Engineer: The target is a nucleotidyltransferase domain-containing protein from Bdellovibrionales: MSEIRNILASVLDTKKRKSVSVFGSRATGKHRQYSDLDLWIESDPELTSRELQDLRERLEESDLPITVDVVTPATCLDAYRENILKTKMAWF

The starting nanobody, numbered sequentially along its chain, is: QVKLEESGGGLVQAGGSLRLSCAASGRTSSLYAMGWFRQTPGKERELVAAIRWSDGTTHYADSVKGRFTISRDNAKSTVYLQMNSLKPEDTAVYYCAAMFSPYTVDYWGPGTQVTVSS

In silico complex, binder last:
């Protein structure tokens, strides 16, 4: 968890009004030990496609035992947006 | 970055067939799925078909199930949509989509017009 937080902090370093929230099974408390970590990330300015791809690659290249899914307002499919916004919990 | 290029659209009569192709180039190492969405004027893009990159699992919208088949060439990061028994209501712009999570479309192709005349 701290490695994930360090990666996120470095990518978001220059952003204003940034937040990282958890959604999905980890937000509802129904997760298993190795369940995916689903993150909703807001920032101003928003992560560019390049920044988001770099973030995903750094997370994948880490030796974490879990998959980290990163979702932003700009990339989120409309079908999931309302539920994510209702159930997300701030992480930092 | 990822670039998507669609091909294969066009005009076809009802009952006919078309095959769309979409090649992804660039940084594709974390690709979760590729697929096709379609859009008519004034409506949101709707999912048509998708294929998960890790295991080839497919998903289809109910409106196209049994008529459309999605497939891939994993080595070329290319997805294909075989569209059979086309109907006028299949008329739309078809967009290739690259998904890097189950909740997102991260890259869109420029779109290719499919027009089915009655």
């Amino acid at each position: 968890m701290s490695e994930i937080r360090n990666i996120l902090a470095s990518v978001l370093d220059t952003k204003k009004r940034k937040s990282v929230s958890v959604f999905g099974s980890r937000a509802t408390g129904k997760h298993r030990q190795y369940s995916d970590l689903d993150l909703w990330i807001e920032s101003d300015p928003e992560l560019t496609s390049r920044e988001l791809q770099d973030l995903r690659e750094r997370l994948e290249e880490s030796d974490l035992p879990i998959t980290v899914d990163v979702v932003t307002p700009a990339t989120c499919l409309d079908a999931y947006r309302e539920n994510i916004l209702k159930t997300k919990m701030a992480w930092f | 970055q990822v670039k998507l290029e669609e091909s294969g659209g066009g005009l076809v009569q009802a009952g006919g067939s078309l095959r769309l192709s979409c090649a992804a180039s660039g940084r594709t190492s974390s690709l979760y799925a590729m697929g096709w969405f379609r859009q008519t004027p004034g409506k949101e893009r709707e999912l048509v078909a998708a294929i998960r990159w890790s295991d080839g699992t497919t998903h289809y919208a109910d409106s196209v199930k049994g008529r459309f088949t999605i497939s891939r060439d994993n080595a070329k990061s290319t997805v294909y949509l075989q569209m059979n028994s086309l109907k006028p209501e299949d008329t739309a712009v078809y967009y290739c989509a690259a998904m890097f999570s189950p909740y997102t479309v991260d890259y869109w192709g420029p779109g290719t017009q499919v027009t089915v005349s009655s």

How does it sit?

Analyst: Its CDR3 runs from the target's helix at Ser49 to Glu60 across to Val71, Thr75 and Leu77, with Tyr103 reaching target Phe23, Asp38 and Tyr80. In CDR1, Arg27 forms salt bridges with target Asp54 and Glu57. These structures and every outcome come from computation, with nothing measured.

Engineer: Tell me whether mutating the binder's phenylalanine 100 to leucine makes binding better or worse.

Analyst: Far worse, by prediction. Phe100, in CDR3, rests against target Arg56, and with leucine no reliable pose emerges. A flat aromatic ring may suit arginine in a way leucine cannot.

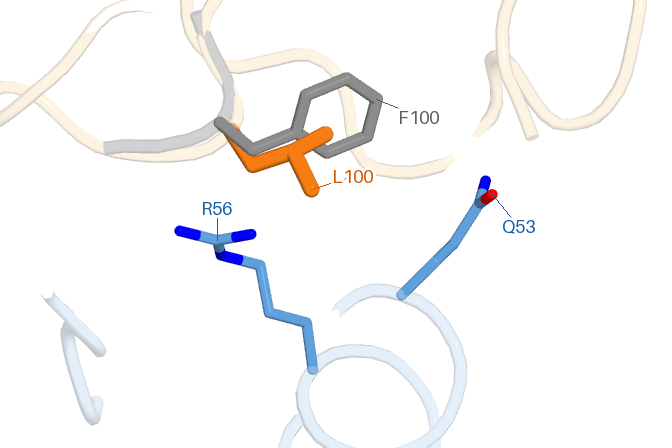
Phenylalanine 100 to leucine, overlaid on the earlier pose near Gln53 and Arg56, with the old side chain gray, the new orange and target residues blue. Here and below, any dashes link polar atoms that lie close in one sampled model; only those that persist from model to model count as bonds in the text.

Engineer: What are valine 105 to leucine and aspartate 106 to glutamate together likely to do?

Analyst: Likely diminish binding greatly. Val105 touches target Leu77 and makes a backbone hydrogen bond with Thr75, while Asp106 pairs with target Arg56. The pose becomes uncertain. Both side chains lengthen, so crowding is plausible, but either could be responsible.

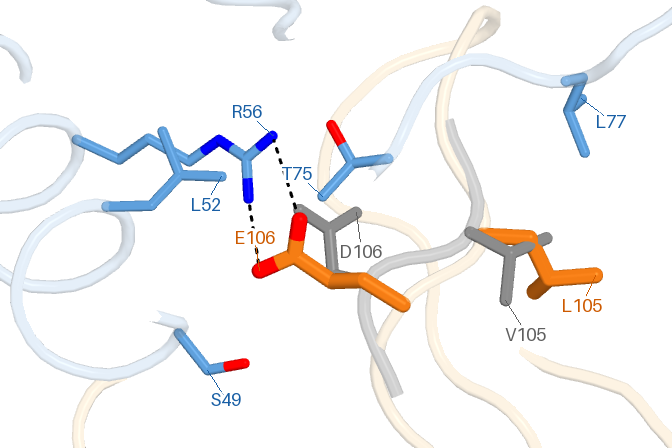
Valine 105 to leucine and aspartate 106 to glutamate, near target Arg56, Thr75 and Leu77.

Engineer: Would you expect arginine 27 to serine with threonine 104 to aspartate to loosen the hold?

Analyst: Yes, sharply, and the design has no dependable pose. Serine cannot make Arg27's salt bridges, and aspartate brings charge where Thr104 nestles against target Val71 and Thr75. The two effects cannot be separated.

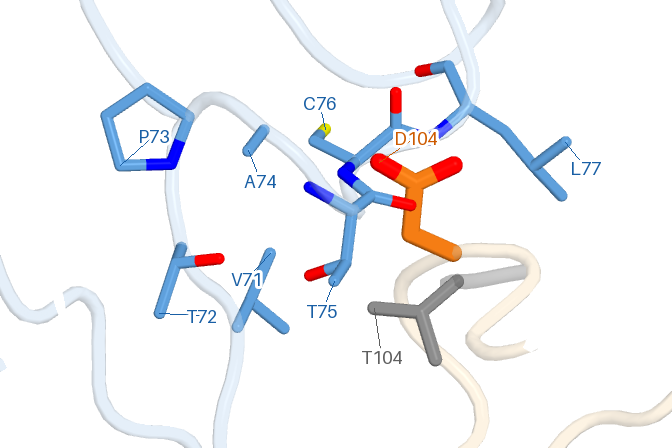
Threonine 104 to aspartate, overlaid on the earlier pose near target Val71 and Thr75.

Engineer: Does phenylalanine 100 to aspartate bind better or worse than the template, our best design so far?

Analyst: Much worse, as modelled, with no settled placement. Aspartate could in principle pair with target Arg56, but opposite charge apparently cannot replace the ring.

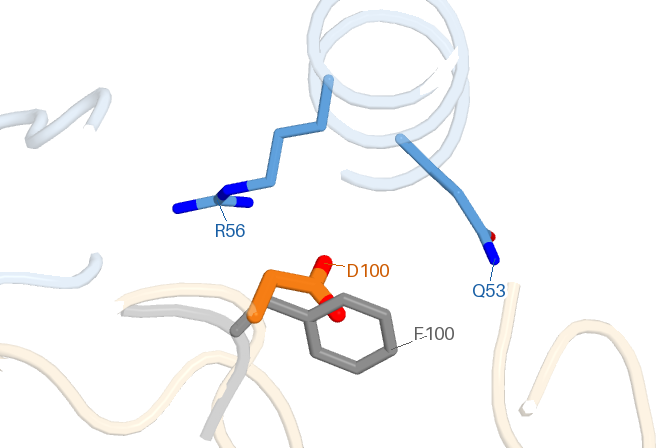
Phenylalanine 100 to aspartate, overlaid on the earlier pose near target Gln53 and Arg56.

Engineer: What is phenylalanine 100 to arginine likely to do?

Analyst: Likely weaken binding severely. Again the pose is unresolved. The ring is gone, and the new positive charge may also repel target Arg56.

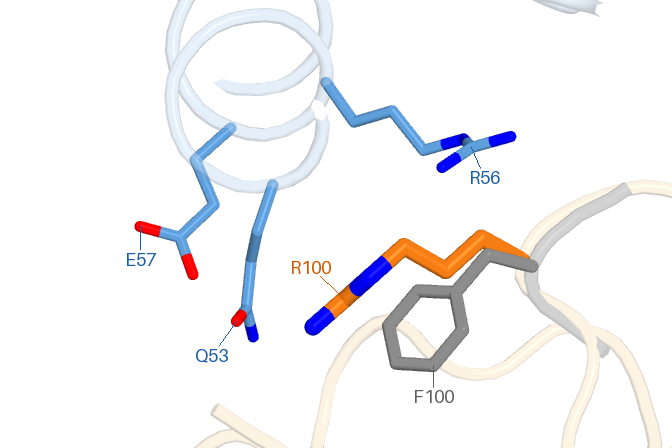
Phenylalanine 100 to arginine, overlaid on the earlier pose near target Gln53, Arg56 and Glu57.

Engineer: Would you expect proline 102 to arginine to loosen the hold?

Analyst: No, it is predicted to tighten it. Pro102 only grazes target Asp69, Leu77 and Tyr80, whereas arginine forms salt bridges with Asp36 and Asp69, probably satisfying an unused acidic patch. The binder's Ser29 also gains a hydrogen bond to target Glu57. This design becomes the template.

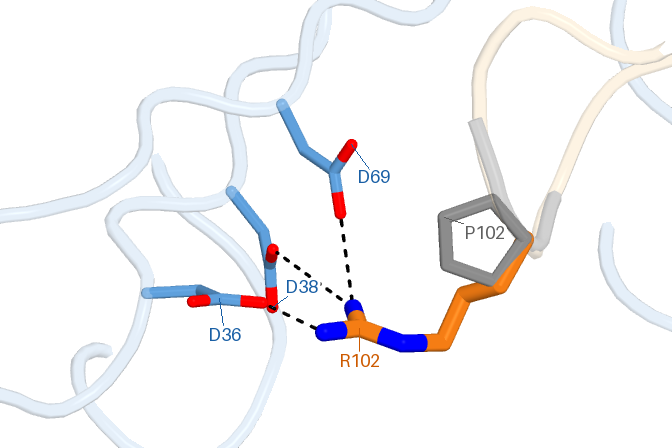
Proline 102 to arginine, near target Asp36, Asp38 and Asp69.

Engineer: Tell me whether serine 30 to alanine with arginine 102 to asparagine is better or worse.

Analyst: Worse, in the prediction. In CDR1, Ala30 trades a hydrogen bond to target Glu60 for contact with Arg56 and Glu57. Asn102 just brushes target Tyr34, Asp69 and Tyr80. I suspect the lost salt bridges, though neither mutation is isolated.

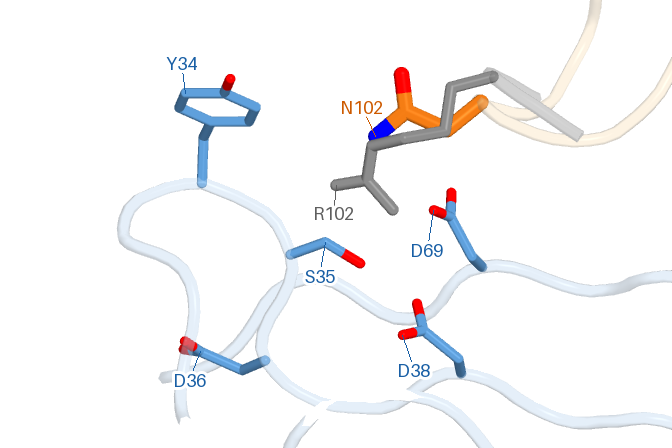
Arginine 102 to asparagine, near target Tyr34, Asp36 and Asp69.

Engineer: What is tyrosine 107 to arginine likely to do?

Analyst: Likely very little. At the end of CDR3, Tyr107 hydrogen bonds to target Gln53, while arginine finds no lasting partner. Arg27's backbone bond to Gln53 goes too, so both seem dispensable. The template keeps tyrosine.

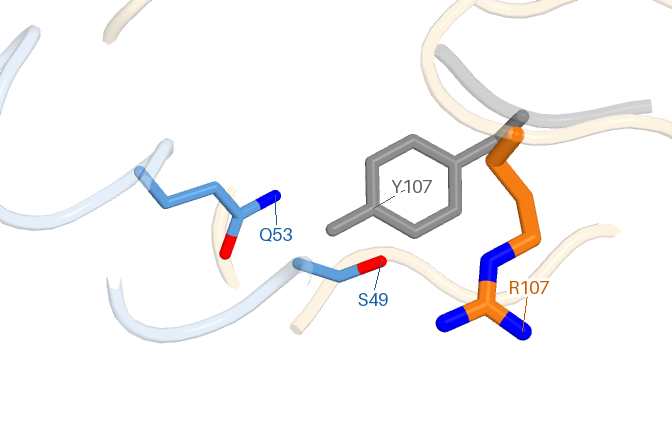
Tyrosine 107 to arginine, near target Ser49 and Gln53.

Engineer: Would you expect valine 105 to isoleucine to loosen the hold?

Analyst: Yes, I expect a large loss. Isoleucine keeps the contacts with target Thr75 and Leu77, but the binder's framework Phe37 loses Leu77, and Ser29 loses target Glu57. The extra bulk may nudge the partners apart.

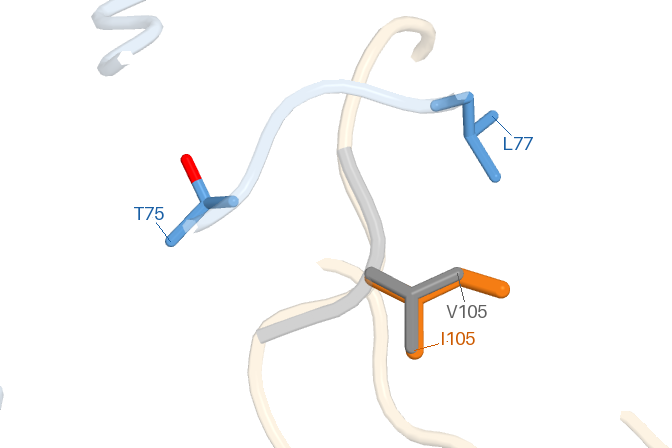
Valine 105 to isoleucine, near target Thr75 and Leu77.

Engineer: Is threonine 104 to isoleucine better or worse for binding?

Analyst: Far worse, as computed, without a trustworthy pose. Threonine's space against target Val71 and Thr75 may be too tight for isoleucine, or its hydroxyl may matter.

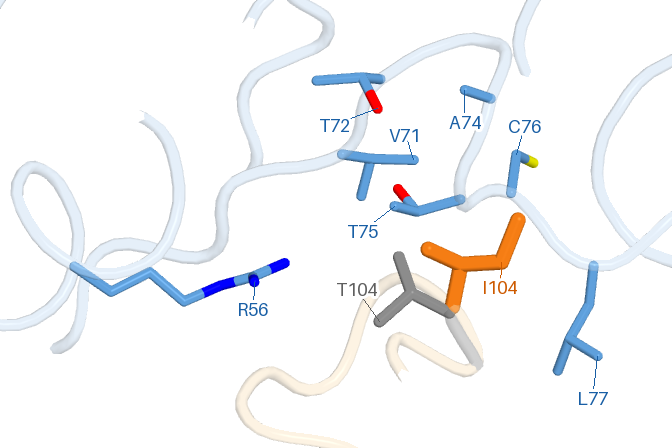
Threonine 104 to isoleucine, overlaid on the earlier pose near target Val71 and Thr75.

Engineer: What are serine 29 to histidine and serine 30 to lysine likely to do?

Analyst: Likely nothing much. His29 gives up the hydrogen bond to target Glu57 and scarcely meets it, while Lys30 replaces a hydrogen bond to Glu60 with a salt bridge. The changes may cancel, or both may matter little. The template stands.

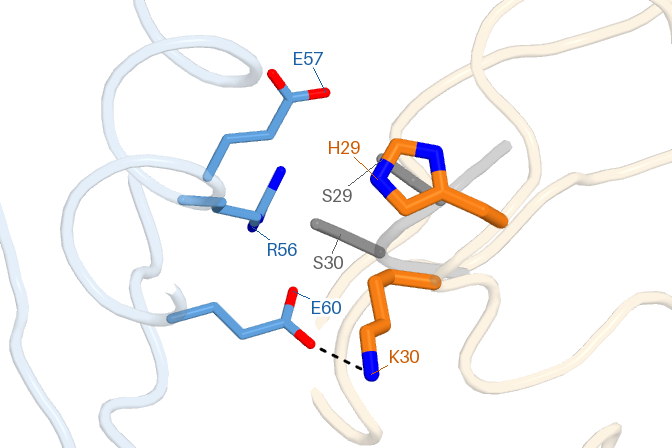
Serine 29 to histidine and serine 30 to lysine, near target Glu57 and Glu60.

Engineer: Would you expect threonine 104 to serine to loosen the hold?

Analyst: Yes, the modelled hold weakens. Serine still touches target Thr75 but loses Val71, and Asp106's new contact with Thr75 does not compensate. With isoleucine also unfavorable, this spot seems to suit threonine's particular size and shape.

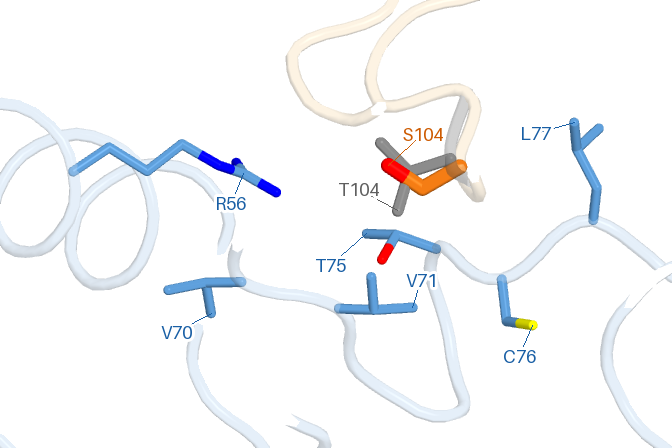
Threonine 104 to serine, near target Val71 and Thr75.

Engineer: Tell me whether threonine 28 to leucine with alanine 33 to glycine is better or worse.

Analyst: Better, by prediction, and both enter the template. Neither CDR1 position holds a steady contact with the target before or after, so the contacts do not explain the gain, and neither mutation can be credited alone.

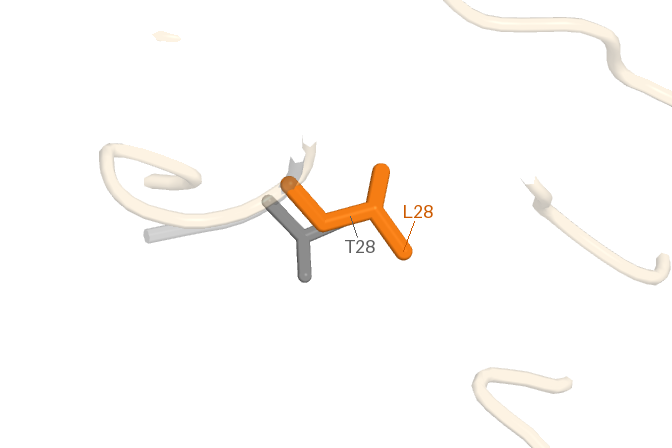
Threonine 28 to leucine, with no target residue close enough to draw.

Engineer: What is serine 30 to glycine likely to do?

Analyst: Likely leave binding about equal, so serine stays. The hydrogen bond to target Glu60 disappears, as does Ser29's to Glu57. That tolerance suggests position 102 caused the loss when alanine 30 and asparagine 102 came together.

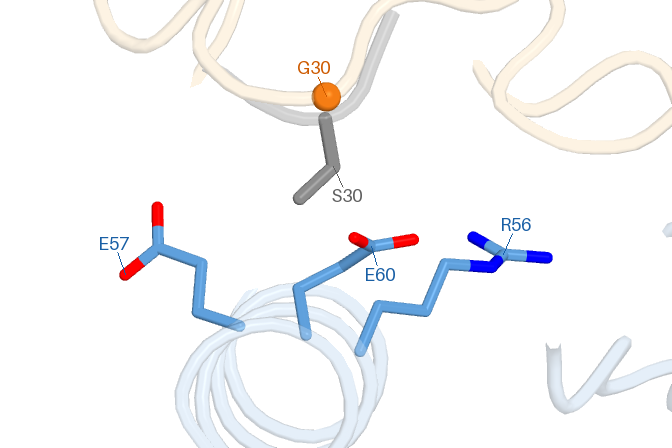
Serine 30 to glycine, near target Arg56, Glu57 and Glu60.

Engineer: Would you expect phenylalanine 100 to valine to loosen the hold?

Analyst: Yes, greatly, in the prediction. Valine still touches target Arg56, but the binder's Arg27 loses its contacts with target Gln53. All four replacements fare badly, which points to the aromatic ring itself.

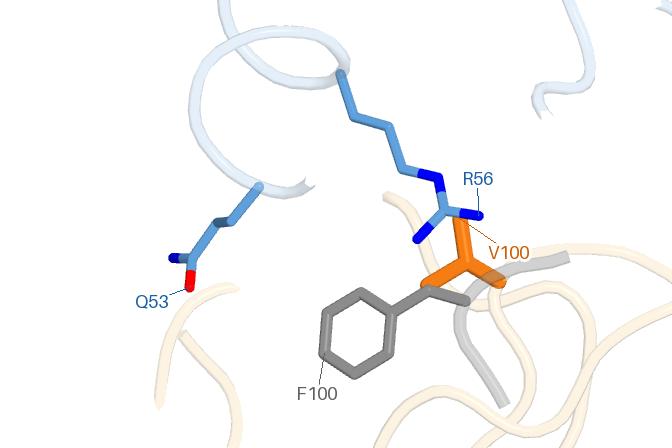
Phenylalanine 100 to valine, near target Gln53 and Arg56.

Engineer: Does tyrosine 103 to phenylalanine bind better or worse?

Analyst: Neither; predicted binding is about equal. The hydrogen bond to target Asp38 goes, but the ring still sits among Phe23, Asp38, Asp69, Val71 and Tyr80, and the backbone bond to Leu77 survives. The hydroxyl appears optional, though the template retains it.

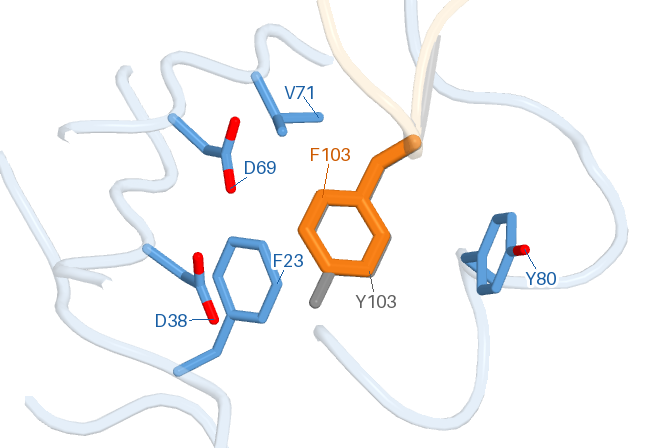
Tyrosine 103 to phenylalanine, among target Phe23, Asp38, Asp69, Val71 and Tyr80.

Engineer: What is valine 105 to alanine likely to do?

Analyst: Likely enhance binding, and it joins the template. Alanine gives up contact with target Leu77 but keeps the backbone bond to Thr75. Given the loss with isoleucine, a smaller side chain probably lets the loop seat more comfortably.

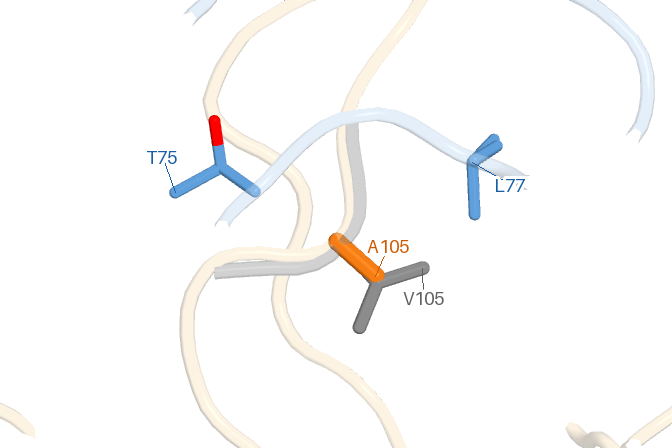
Valine 105 to alanine, near target Thr75 and Leu77.

Engineer: Would you expect aspartate 106 to serine to loosen the hold?

Analyst: Yes, I expect a steep loss, and no convincing pose remains. Asp106 touches target Thr75 and pairs with Arg56. Neutral serine cannot make that salt bridge, which probably helps anchor CDR3.

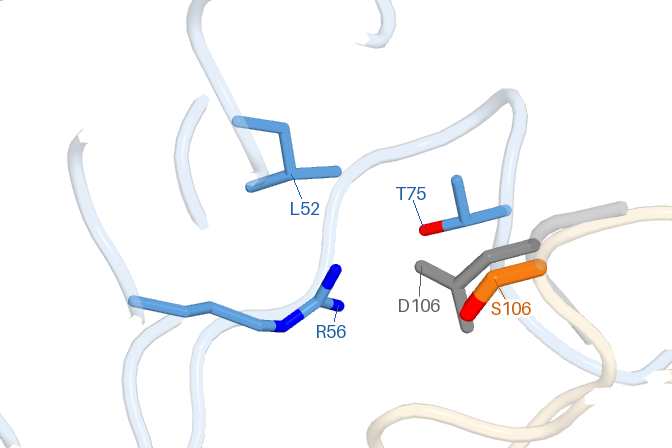
Aspartate 106 to serine, overlaid on the earlier pose near target Leu52, Arg56 and Thr75.

Engineer: Which design is best overall?

Analyst: The one carrying threonine 28 to leucine, alanine 33 to glycine, proline 102 to arginine and valine 105 to alanine. It has a confident modelled interface and is predicted to bind far better than the start. Its sequence is: QVKLEESGGGLVQAGGSLRLSCAASGRLSSLYGMGWFRQTPGKERELVAAIRWSDGTTHYADSVKGRFTISRDNAKSTVYLQMNSLKPEDTAVYYCAAMFSRYTADYWGPGTQVTVSS

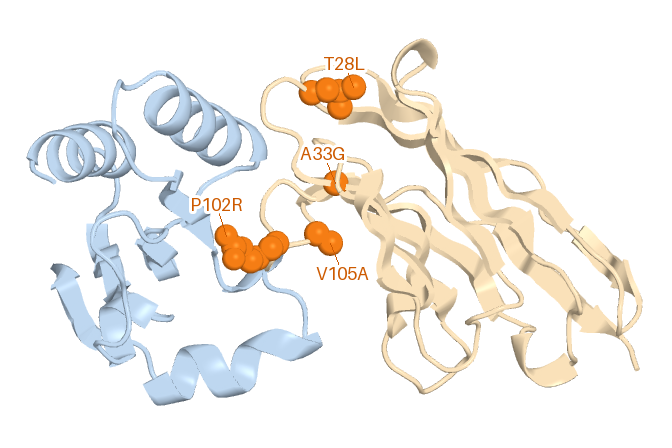
The final complex, with the target pale blue, the binder pale orange and the changed side chains as orange spheres.

Engineer: So what does this target want from a binder?

Analyst: The predictions favor a closely fitted CDR3. Target Arg56 wants Phe100's ring and Asp106's charge, while target Asp36 and Asp69 favor arginine at 102. Position 103 accepts tyrosine or phenylalanine, 104 prefers threonine against target Val71, and 105 does best with small alanine, its backbone bonded to target Thr75. Leu28 and Gly33 are favored as a pair, for unclear reasons, and positions 29, 30 and 107 look tolerant. The predictions argue against removing the ring at 100, neutralizing 106, resizing 104 or adding bulk at 105.